# Side-chain changes in a nanobody designed against a plant cupin domain

The target was an (S)-ureidoglycine aminohydrolase cupin domain-containing protein from Petrosaviidae, or possibly one domain of it.

Target sequence: MASPMVATPVQLRTSTGRLSFSSSSPPSAAPRRRFAAVRASAEAMATEKLGIRVERNPPESRLSELGVRQWPKWGCEKSKFPWTYSAKETCYLLQGKVKVYPEGHGEEFVEIAAGDLVVFPKGMSCTWDVAEAVDKHYNFE

Starting nanobody (VHH) sequence: QLQLVESGGGLVQAGGSMRLSCAASRNIDMYFIGWHRQAPGKQRELVAKIIQTYTRYADSVKGRFTISRDNTKNTVYLQMNSLKVEDTAVYYCAAGDRMNSWDYWGQGTQVTVSS

Modelled complex:
């Protein structure tokens, strides 16, 4: 389930001055639909449901910025178990397929799978229903 | 790094009870903790495992053994009831960051069940 709390907090920008990480180009005379469609498509790859944020298949540059591959690893096989997040957890699934059922929401769930970058809020209790074995990186805040 | 120390083993008559303890050198909330046993001439086998409130048992001990933990002491217990001669083994506590991967091991404690 959640990984050991020994993980070092990763975060933070490393620059000595405060500069935006990747704010690159000014808003072009972005038209209307083409620009909106691109932004909507990117936003459609990141969703939040039942308090769980899921960003599907983020590019490697984003994983590198966050330091994901330096985070500790955790995994489990096909199983079903309860879990409580005592801290906000960000994780990246290398393998797996899981339905996460937050407590208090009946049969509602969020499905997460390989390639997903997921954020679980502090204090959430849930059930993990693991359909395919999980291998993930994780970080607590 | 993570160190595990078992205690509580000894001699007991069949039908009796015994509790084993596994003391960890640091917080174990995020580790799978498992009790394993190895009888003479047999392969080591997982008996029970726990992470947070999730527990699983080998069929041979289900209903007789209970794994639990004390979050305030970094300690996991194995309560063994209705012991059989077949439960005689060296019992080991192990930990890992994957459900079926055991990277840290204690030295073991002997349990002998006499008929």
């Amino acid at each position: 389930m959640a990984s050991p709390m020994v993980a070092t907090p990763v975060q933070l920008r490393t620059s000595t001055g405060r500069l935006s990480f990747s704010s690159s180009s000014p808003p072009s005379a972005a038209p209307r639909r083409r620009f909106a469609a691109v932004r909507a498509s990117a936003e459609a790859m990141a969703t939040e449901k039942l308090g769980i944020r899921v960003e599907r298949n983020p590019p490697e540059s984003r994983l590198s910025e966050l330091g994901v591959r330096q985070w500790p690893k955790w995994g489990c096989e096909k199983s079903k178990f309860p879990w409580t997040y005592s801290a906000k957890e960000t994780c990246y699934l290398l393998q797996g397929k899981v339905k996460v059922y937050p407590e208090g929401h009946g049969e509602e769930f969020v499905e997460i799978a390989a390639g997903d970058l997921v954020v679980f809020p502090k204090g959430m209790s849930c059930t993990w229903d693991v359909a395919e074995a999980v291998d993930k990186h994780y970080n607590f805040e | 790094q993570l160190q595990l120390v078992e205690s509580g083993g000894g001699l007991v008559q069949a039908g009796g009870s015994m509790r084993l303890s596994c003391a960890a050198s640091r917080n174990i909330d995020m580790y799978f903790i498992g009790w394993h046993r190895q009888a003479p001439g047999k392969q080591r086998e997982l008996v029970a495992k726990i992470i947070q409130t999730y527990t699983r048992y080998a069929d041979s001990v289900k209903g007789r053994f209970t794994i639990s933990r004390d979050n305030t002491k970094n300690t996991v217990y194995l309560q063994m009831n209705s012991l059989k001669v077949e439960d005689t083994a060296v019992y080991y506590c192990a930990a890992g960051d994957r459900m079926n991967s055991w990277d840290y091991w204690g030295q073991g404690t002997q349990v002998t069940v006499s008929s």

Residues are numbered sequentially along each chain, not by an antibody scheme. All structures and binding effects described here were computed, and none was measured.

The site lay mostly on target strands. It comprised an aromatic surface (W74, F81, W83, Y138, F140), accessible backbone at G75 and T84, and the charged K73, E77 and D135. The starting binder met the aromatic surface with CDR1 and CDR2, while CDR3 ran alongside target G75 to E77. This sequence was the first working design, against which changes were judged.

(1) The first variant was I51->T + R98->E. Binder I51 had rested on target W74 and W83, while R98 formed a salt bridge with target D135 near the like-charged K73. The pair is best thought of as a large downgrade to predicted binding. No reliable pose emerged, but glutamate may have repelled D135, and threonine offered the tryptophans less nonpolar surface.

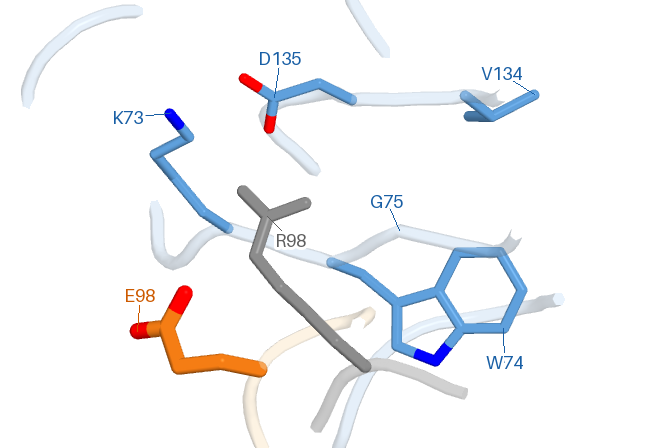
R98->E overlaid on the earlier pose near target K73 and D135, with the old side chain gray, the new one orange and target residues blue. In every panel, a dashed line is a polar contact in that particular model; a bond that most other predictions lack is treated as absent in the text.

(2) In F32->L + Y54->I + M99->R, the original residues had touched target W74, F81/P82 and C76/E77/S79, respectively. Against the working design, modelled binding was much weaker. L32 and I54 made no lasting contact, R99 lay against target G75 and C76, and the displaced binder lost its D97 backbone bond to G75. The smaller aliphatic groups probably could not replace the rings.

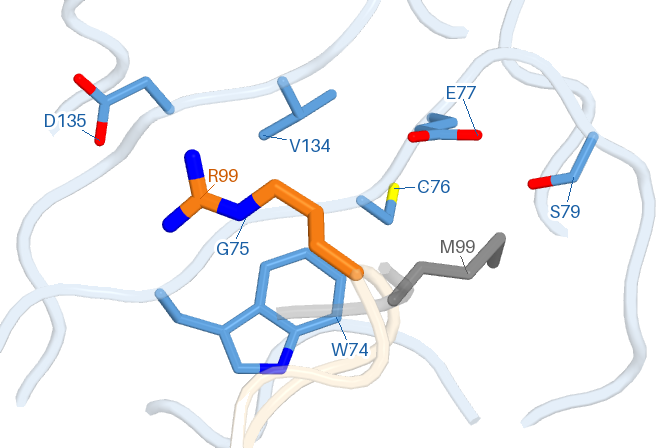
M99->R beside target G75, C76 and E77.

(3) F32->W + D97->S altered a binder ring lying on target W74 and a residue paired, backbone to backbone, with target G75. These changes were predicted to help binding and entered the working design. W32 kept W74, reached target C76 and hydrogen-bonded to the G75 backbone, while S97 preserved the pairing. The indole's larger face and NH donor plausibly contributed, although its effect was not isolated.

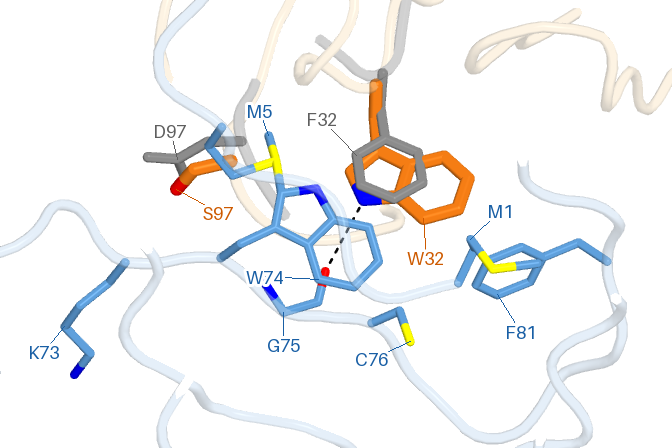
F32->W + D97->S beside target W74, G75 and C76.

(4) Next came Q52->R + M99->R. Binder Q52 had contacted target W83 and bonded to the T84 backbone; M99 touched target C76 and now paired with the G75 backbone. Introducing the arginines sharply lowered computed affinity. The complex could not be placed with confidence, but long, charged side chains may suit these uncharged contacts poorly.

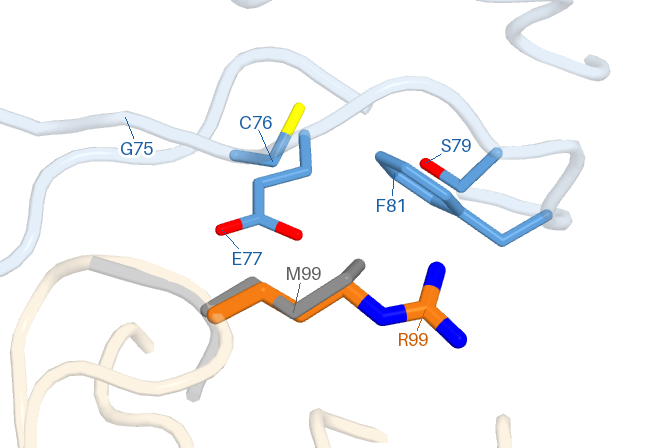
M99->R overlaid on the earlier pose near target G75, C76 and E77.

(5) In I28->L + I51->V + Y54->D, binder I28 had lacked a stable contact, I51 touched target W74 and W83, and Y54 covered target F81 and P82. The prediction here was that binding went down. V51 retained only W83, D54 stayed against F81 and P82, and binder R56 gained a bond to the target K80 backbone. Placing a carboxylate on nonpolar rings was a likely cost.

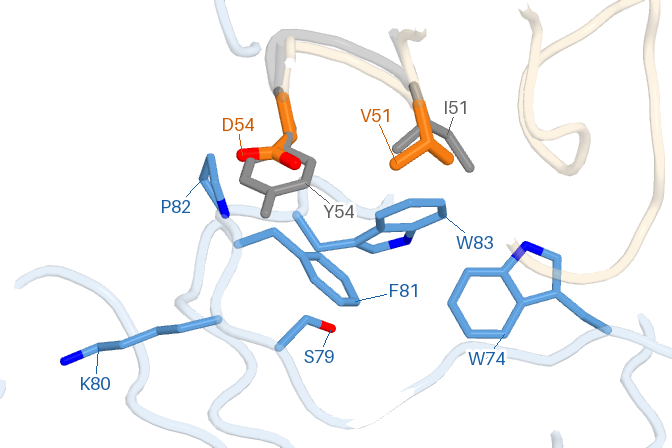
Y54->D + I51->V beside target W74, F81, P82 and W83.

(6) Q52->H + Y54->Q + R98->S replaced the binder's contacts with target W83/T84, F81/P82 and G75/V134/D135, respectively. With these changes introduced, expected affinity fell steeply. No dependable structure was obtained, though serine could not have kept the salt bridge to D135, and glutamine lacked tyrosine's flat ring.

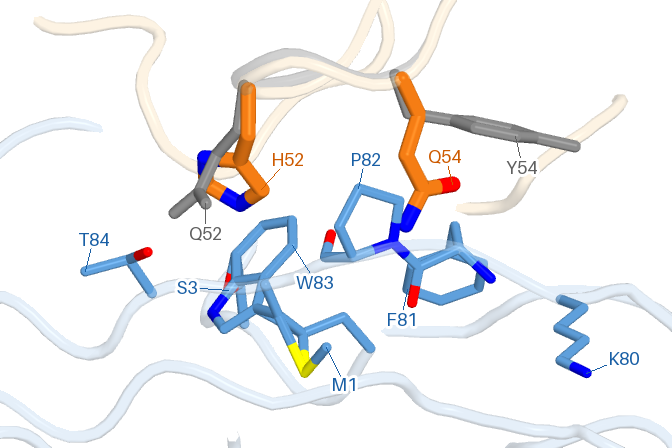
Q52->H + Y54->Q overlaid on the earlier pose near target F81, P82, W83 and T84.

(7) Before M30->V + R98->G, binder M30 lay against target W83 and F140, and R98 engaged target G75, V134 and D135. This variant amounted to a major downgrade in modelled binding. In a shifted pose, V30 kept F140 but lost W83, G98 only grazed G75, and binder M99 lost its backbone bond there. Glycine probably both removed an anchor and loosened CDR3.

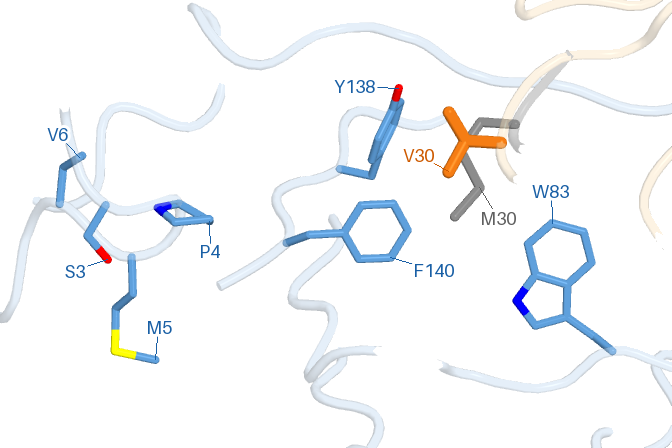
M30->V beside target W83, Y138 and F140.

(8) I28->P + Y54->M + M99->L changed the non-contacting binder I28 along with residues touching target F81/P82 and G75/C76. Relative to the working design, predicted binding was far weaker. The binder moved: M54 held only F81, L99 scarcely reached G75, and R98 lost its salt bridge to target D135. Proline might also have strained CDR1.

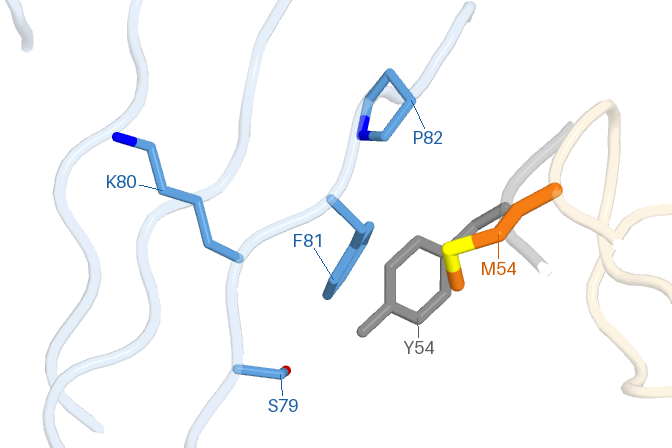
Y54->M beside target F81 and P82.

(9) In W32->R + G96->Y + S97->F, binder W32 had contacted target W74 to C76, G96 had no regular partner, and S97 paired with target G75. The changes badly hurt computed binding. Without a trustworthy pose the cause was uncertain, but losing the indole and crowding CDR3 with rings were both plausible.

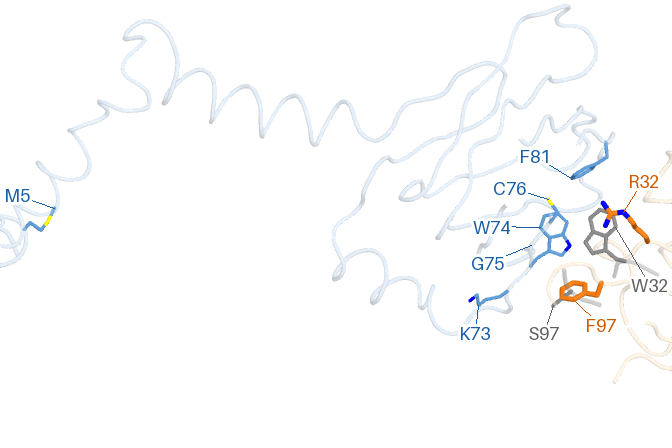
S97->F + W32->R beside target W74, G75 and C76.

(10) M30->I + R98->Y replaced the methionine on target W83 and F140 and the arginine bonded to target V134 and D135. Introducing the pair raised predicted affinity, and both changes were carried forward. In an adjusted pose, I30 kept F140 and its backbone bond to target W74, while Y98 spread over target K73, W74, G75 and D135, hydrogen-bonding to the last. Tyrosine may have satisfied D135 without bringing positive charge near K73, though I30 could share the credit.

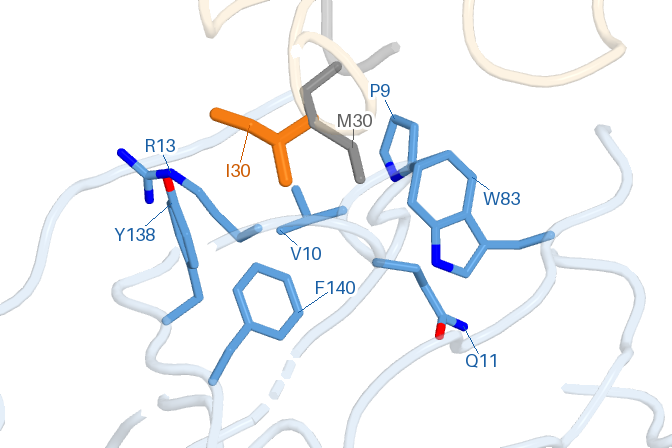
M30->I beside target W83, Y138 and F140.

(11) I51->F + Y98->N exchanged the isoleucine on target W74 and W83 and the tyrosine spanning target K73 to G75 and D135. The computed verdict was that binding dropped heavily. No convincing pose resulted; phenylalanine may have crowded the tryptophans, and asparagine was probably too small to cover tyrosine's surface.

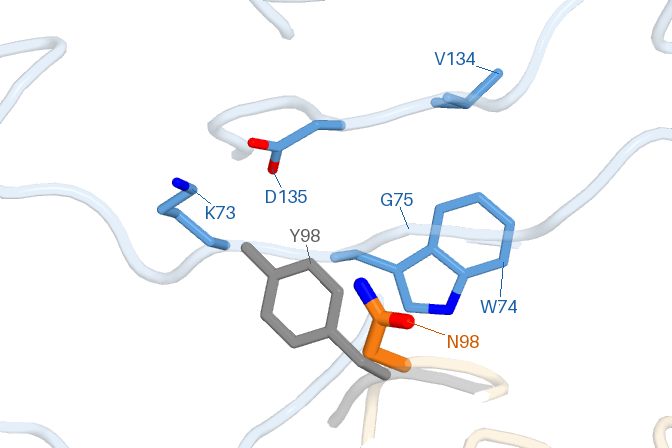
Y98->N beside target K73, W74, G75 and D135.

(12) I30->M + I51->L + Y98->R undid variant 10, at the contacts with target F140 and D135, and altered the residue on target W74 and W83. With these changes, modelled affinity fell markedly. As the pose moved, M30 met target Y138 and F140, R98 recovered its salt bridge, and L51 traded W74 for target F81. The loss appeared to exceed the earlier gain, suggesting that leucine's shape carried its own cost.

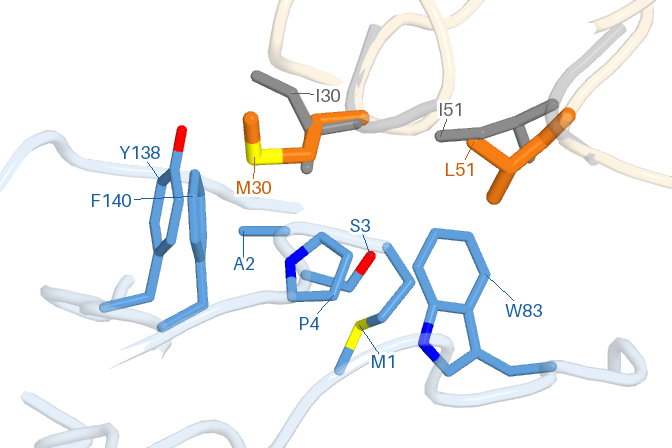
I30->M + I51->L beside target W83, Y138 and F140.

(13) In Y31->L + I51->V + M99->S, binder Y31 had no persistent contact, I51 touched target W74 and W83, and M99 lay along target G75 to E77. The set proved an upgrade to predicted binding and became the working design. L31 remained unengaged and V51 kept only W83. S99 retained G75 and C76 and bonded to the E77 backbone. The repositioned binder gained a salt bridge from K49 to target E77, while Y54 left target P82. The small serine may have allowed these polar contacts, but it was not tested alone.

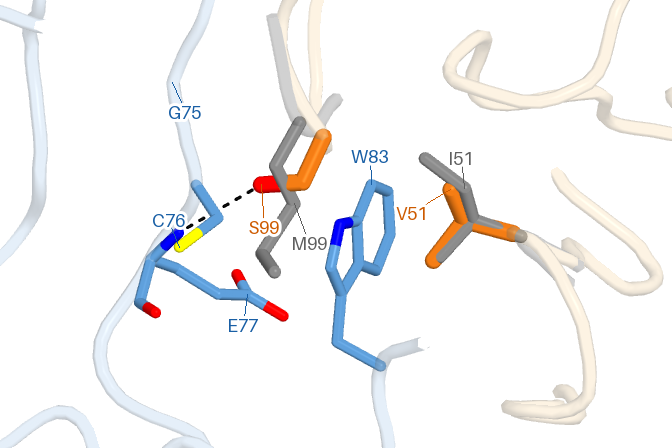
M99->S + I51->V near target C76, E77 and W83, with the old binder overlaid on the new pose.

(14) W32->Y + S97->Q changed binder residues bonded to the target G75 backbone, W32 also touching W74 and C76. Compared with the working design, expected binding was much weaker. Both bonds survived a shift in pose, and binder Y54 regained target P82, but Y32 lost C76, Y98 left target K73, and S99 lost its G75 pairing. The smaller ring or the longer glutamine may have unsettled CDR3.

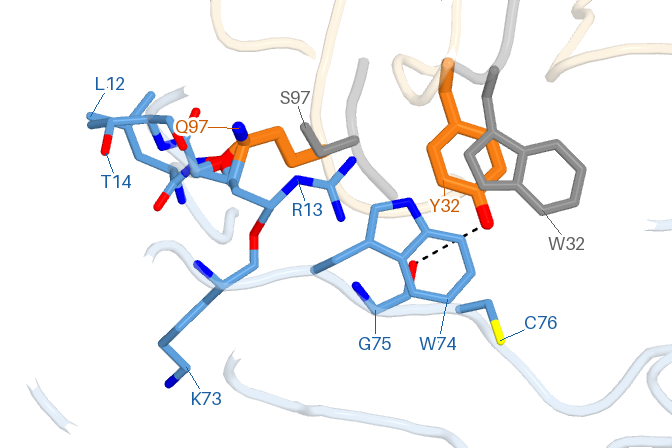
S97->Q + W32->Y beside target K73, W74, G75 and C76.

(15) Before I30->V + D103->F, binder I30 sat among target W74, W83, Y138 and F140, and D103 had no consistent partner. The changes were roughly neutral for predicted binding and were not kept. Despite a pose shift, V30 lost only its packing against W74, and F103 found no partner. A smaller beta-branched residue apparently sufficed, which points to G98 as the main liability in variant 7.

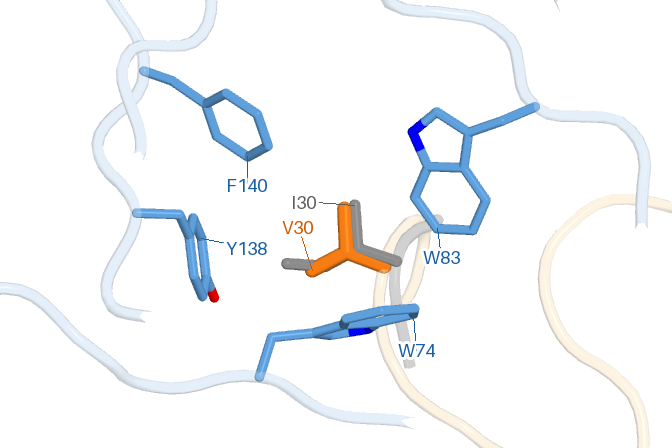
I30->V beside target W74, W83, Y138 and F140.

(16) R56->K + Y98->G combined a binder position lacking stable contacts with the tyrosine on target K73 to G75 and D135. Introducing them greatly lowered computed affinity. The binder shifted, with K56 just brushing target E77 and G98 hardly meeting G75. Loss of the ring and its hydrogen bond was the likelier cause.

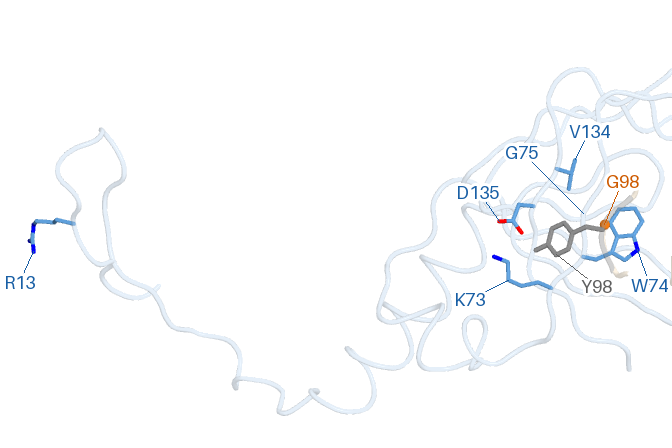
Y98->G beside target K73, W74, G75 and D135.

(17) I30->Y + Q52->Y replaced the isoleucine in the target's aromatic cluster and the glutamine on target W83 and T84. The prediction was that binding declined severely. In an altered pose, Y30 kept the aromatic contacts and bonded to target E89 and K136, but lost its backbone bond to W74. Y52 touched target P4, M5 and W83 without bonding to T84. The added bulk may have displaced the binder at a cost the new contacts could not repay.

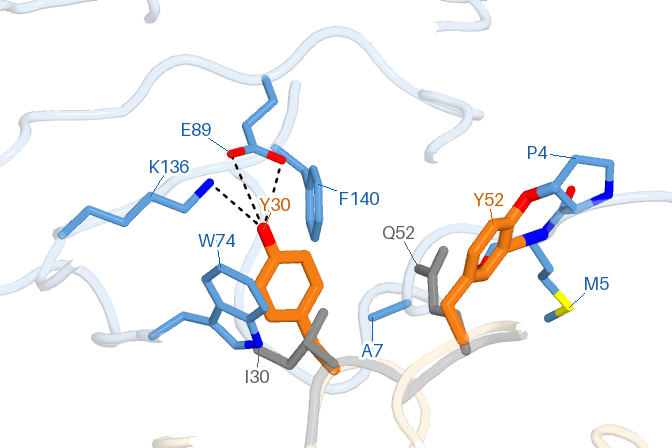
I30->Y + Q52->Y near target W74, E89, K136 and F140, with the old binder overlaid on the new pose.

The best design was variant 13, predicted to bind far better than the start. It carried M30->I + Y31->L + F32->W + I51->V + D97->S + R98->Y + M99->S.

Final sequence: QLQLVESGGGLVQAGGSMRLSCAASRNIDILWIGWHRQAPGKQRELVAKIVQTYTRYADSVKGRFTISRDNTKNTVYLQMNSLKVEDTAVYYCAAGSYSNSWDYWGQGTQVTVSS

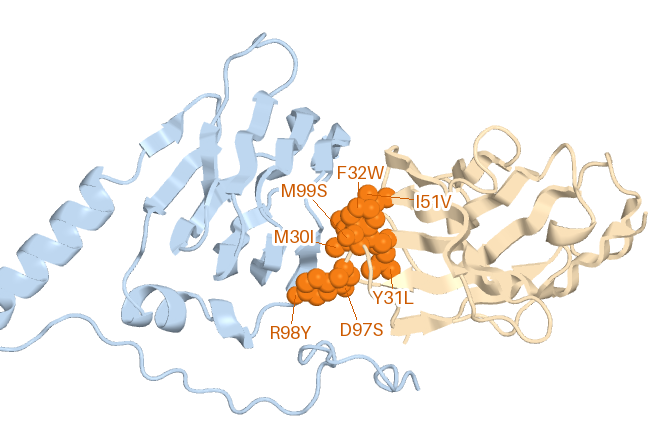
The final complex, with the target pale blue, the binder pale orange and side chains that differ from the start as orange spheres.

Overall, the predictions favored a binder that hydrogen-bonded to the target backbone at G75 while covering the neighboring aromatic surface. In the binder's CDR1, this meant isoleucine or valine at 30 and tryptophan at 32. In CDR2, it meant valine or isoleucine at 51 against target W83, glutamine at 52 for the T84 backbone, tyrosine at 54 on F81, and lysine at 49 opposite E77. In CDR3, small serines at 97 and 99 flanked a tyrosine at 98 that reached target D135, while binder N100 bonded to target E77.

The predictions disfavored variants with glycine, a short polar residue or an acid at binder position 98, added bulk at 30, 51, 52 or 97, arginine or leucine at 99, or no ring at 32 or 54. Because every variant combined changes, these preferences for individual positions remain inferences.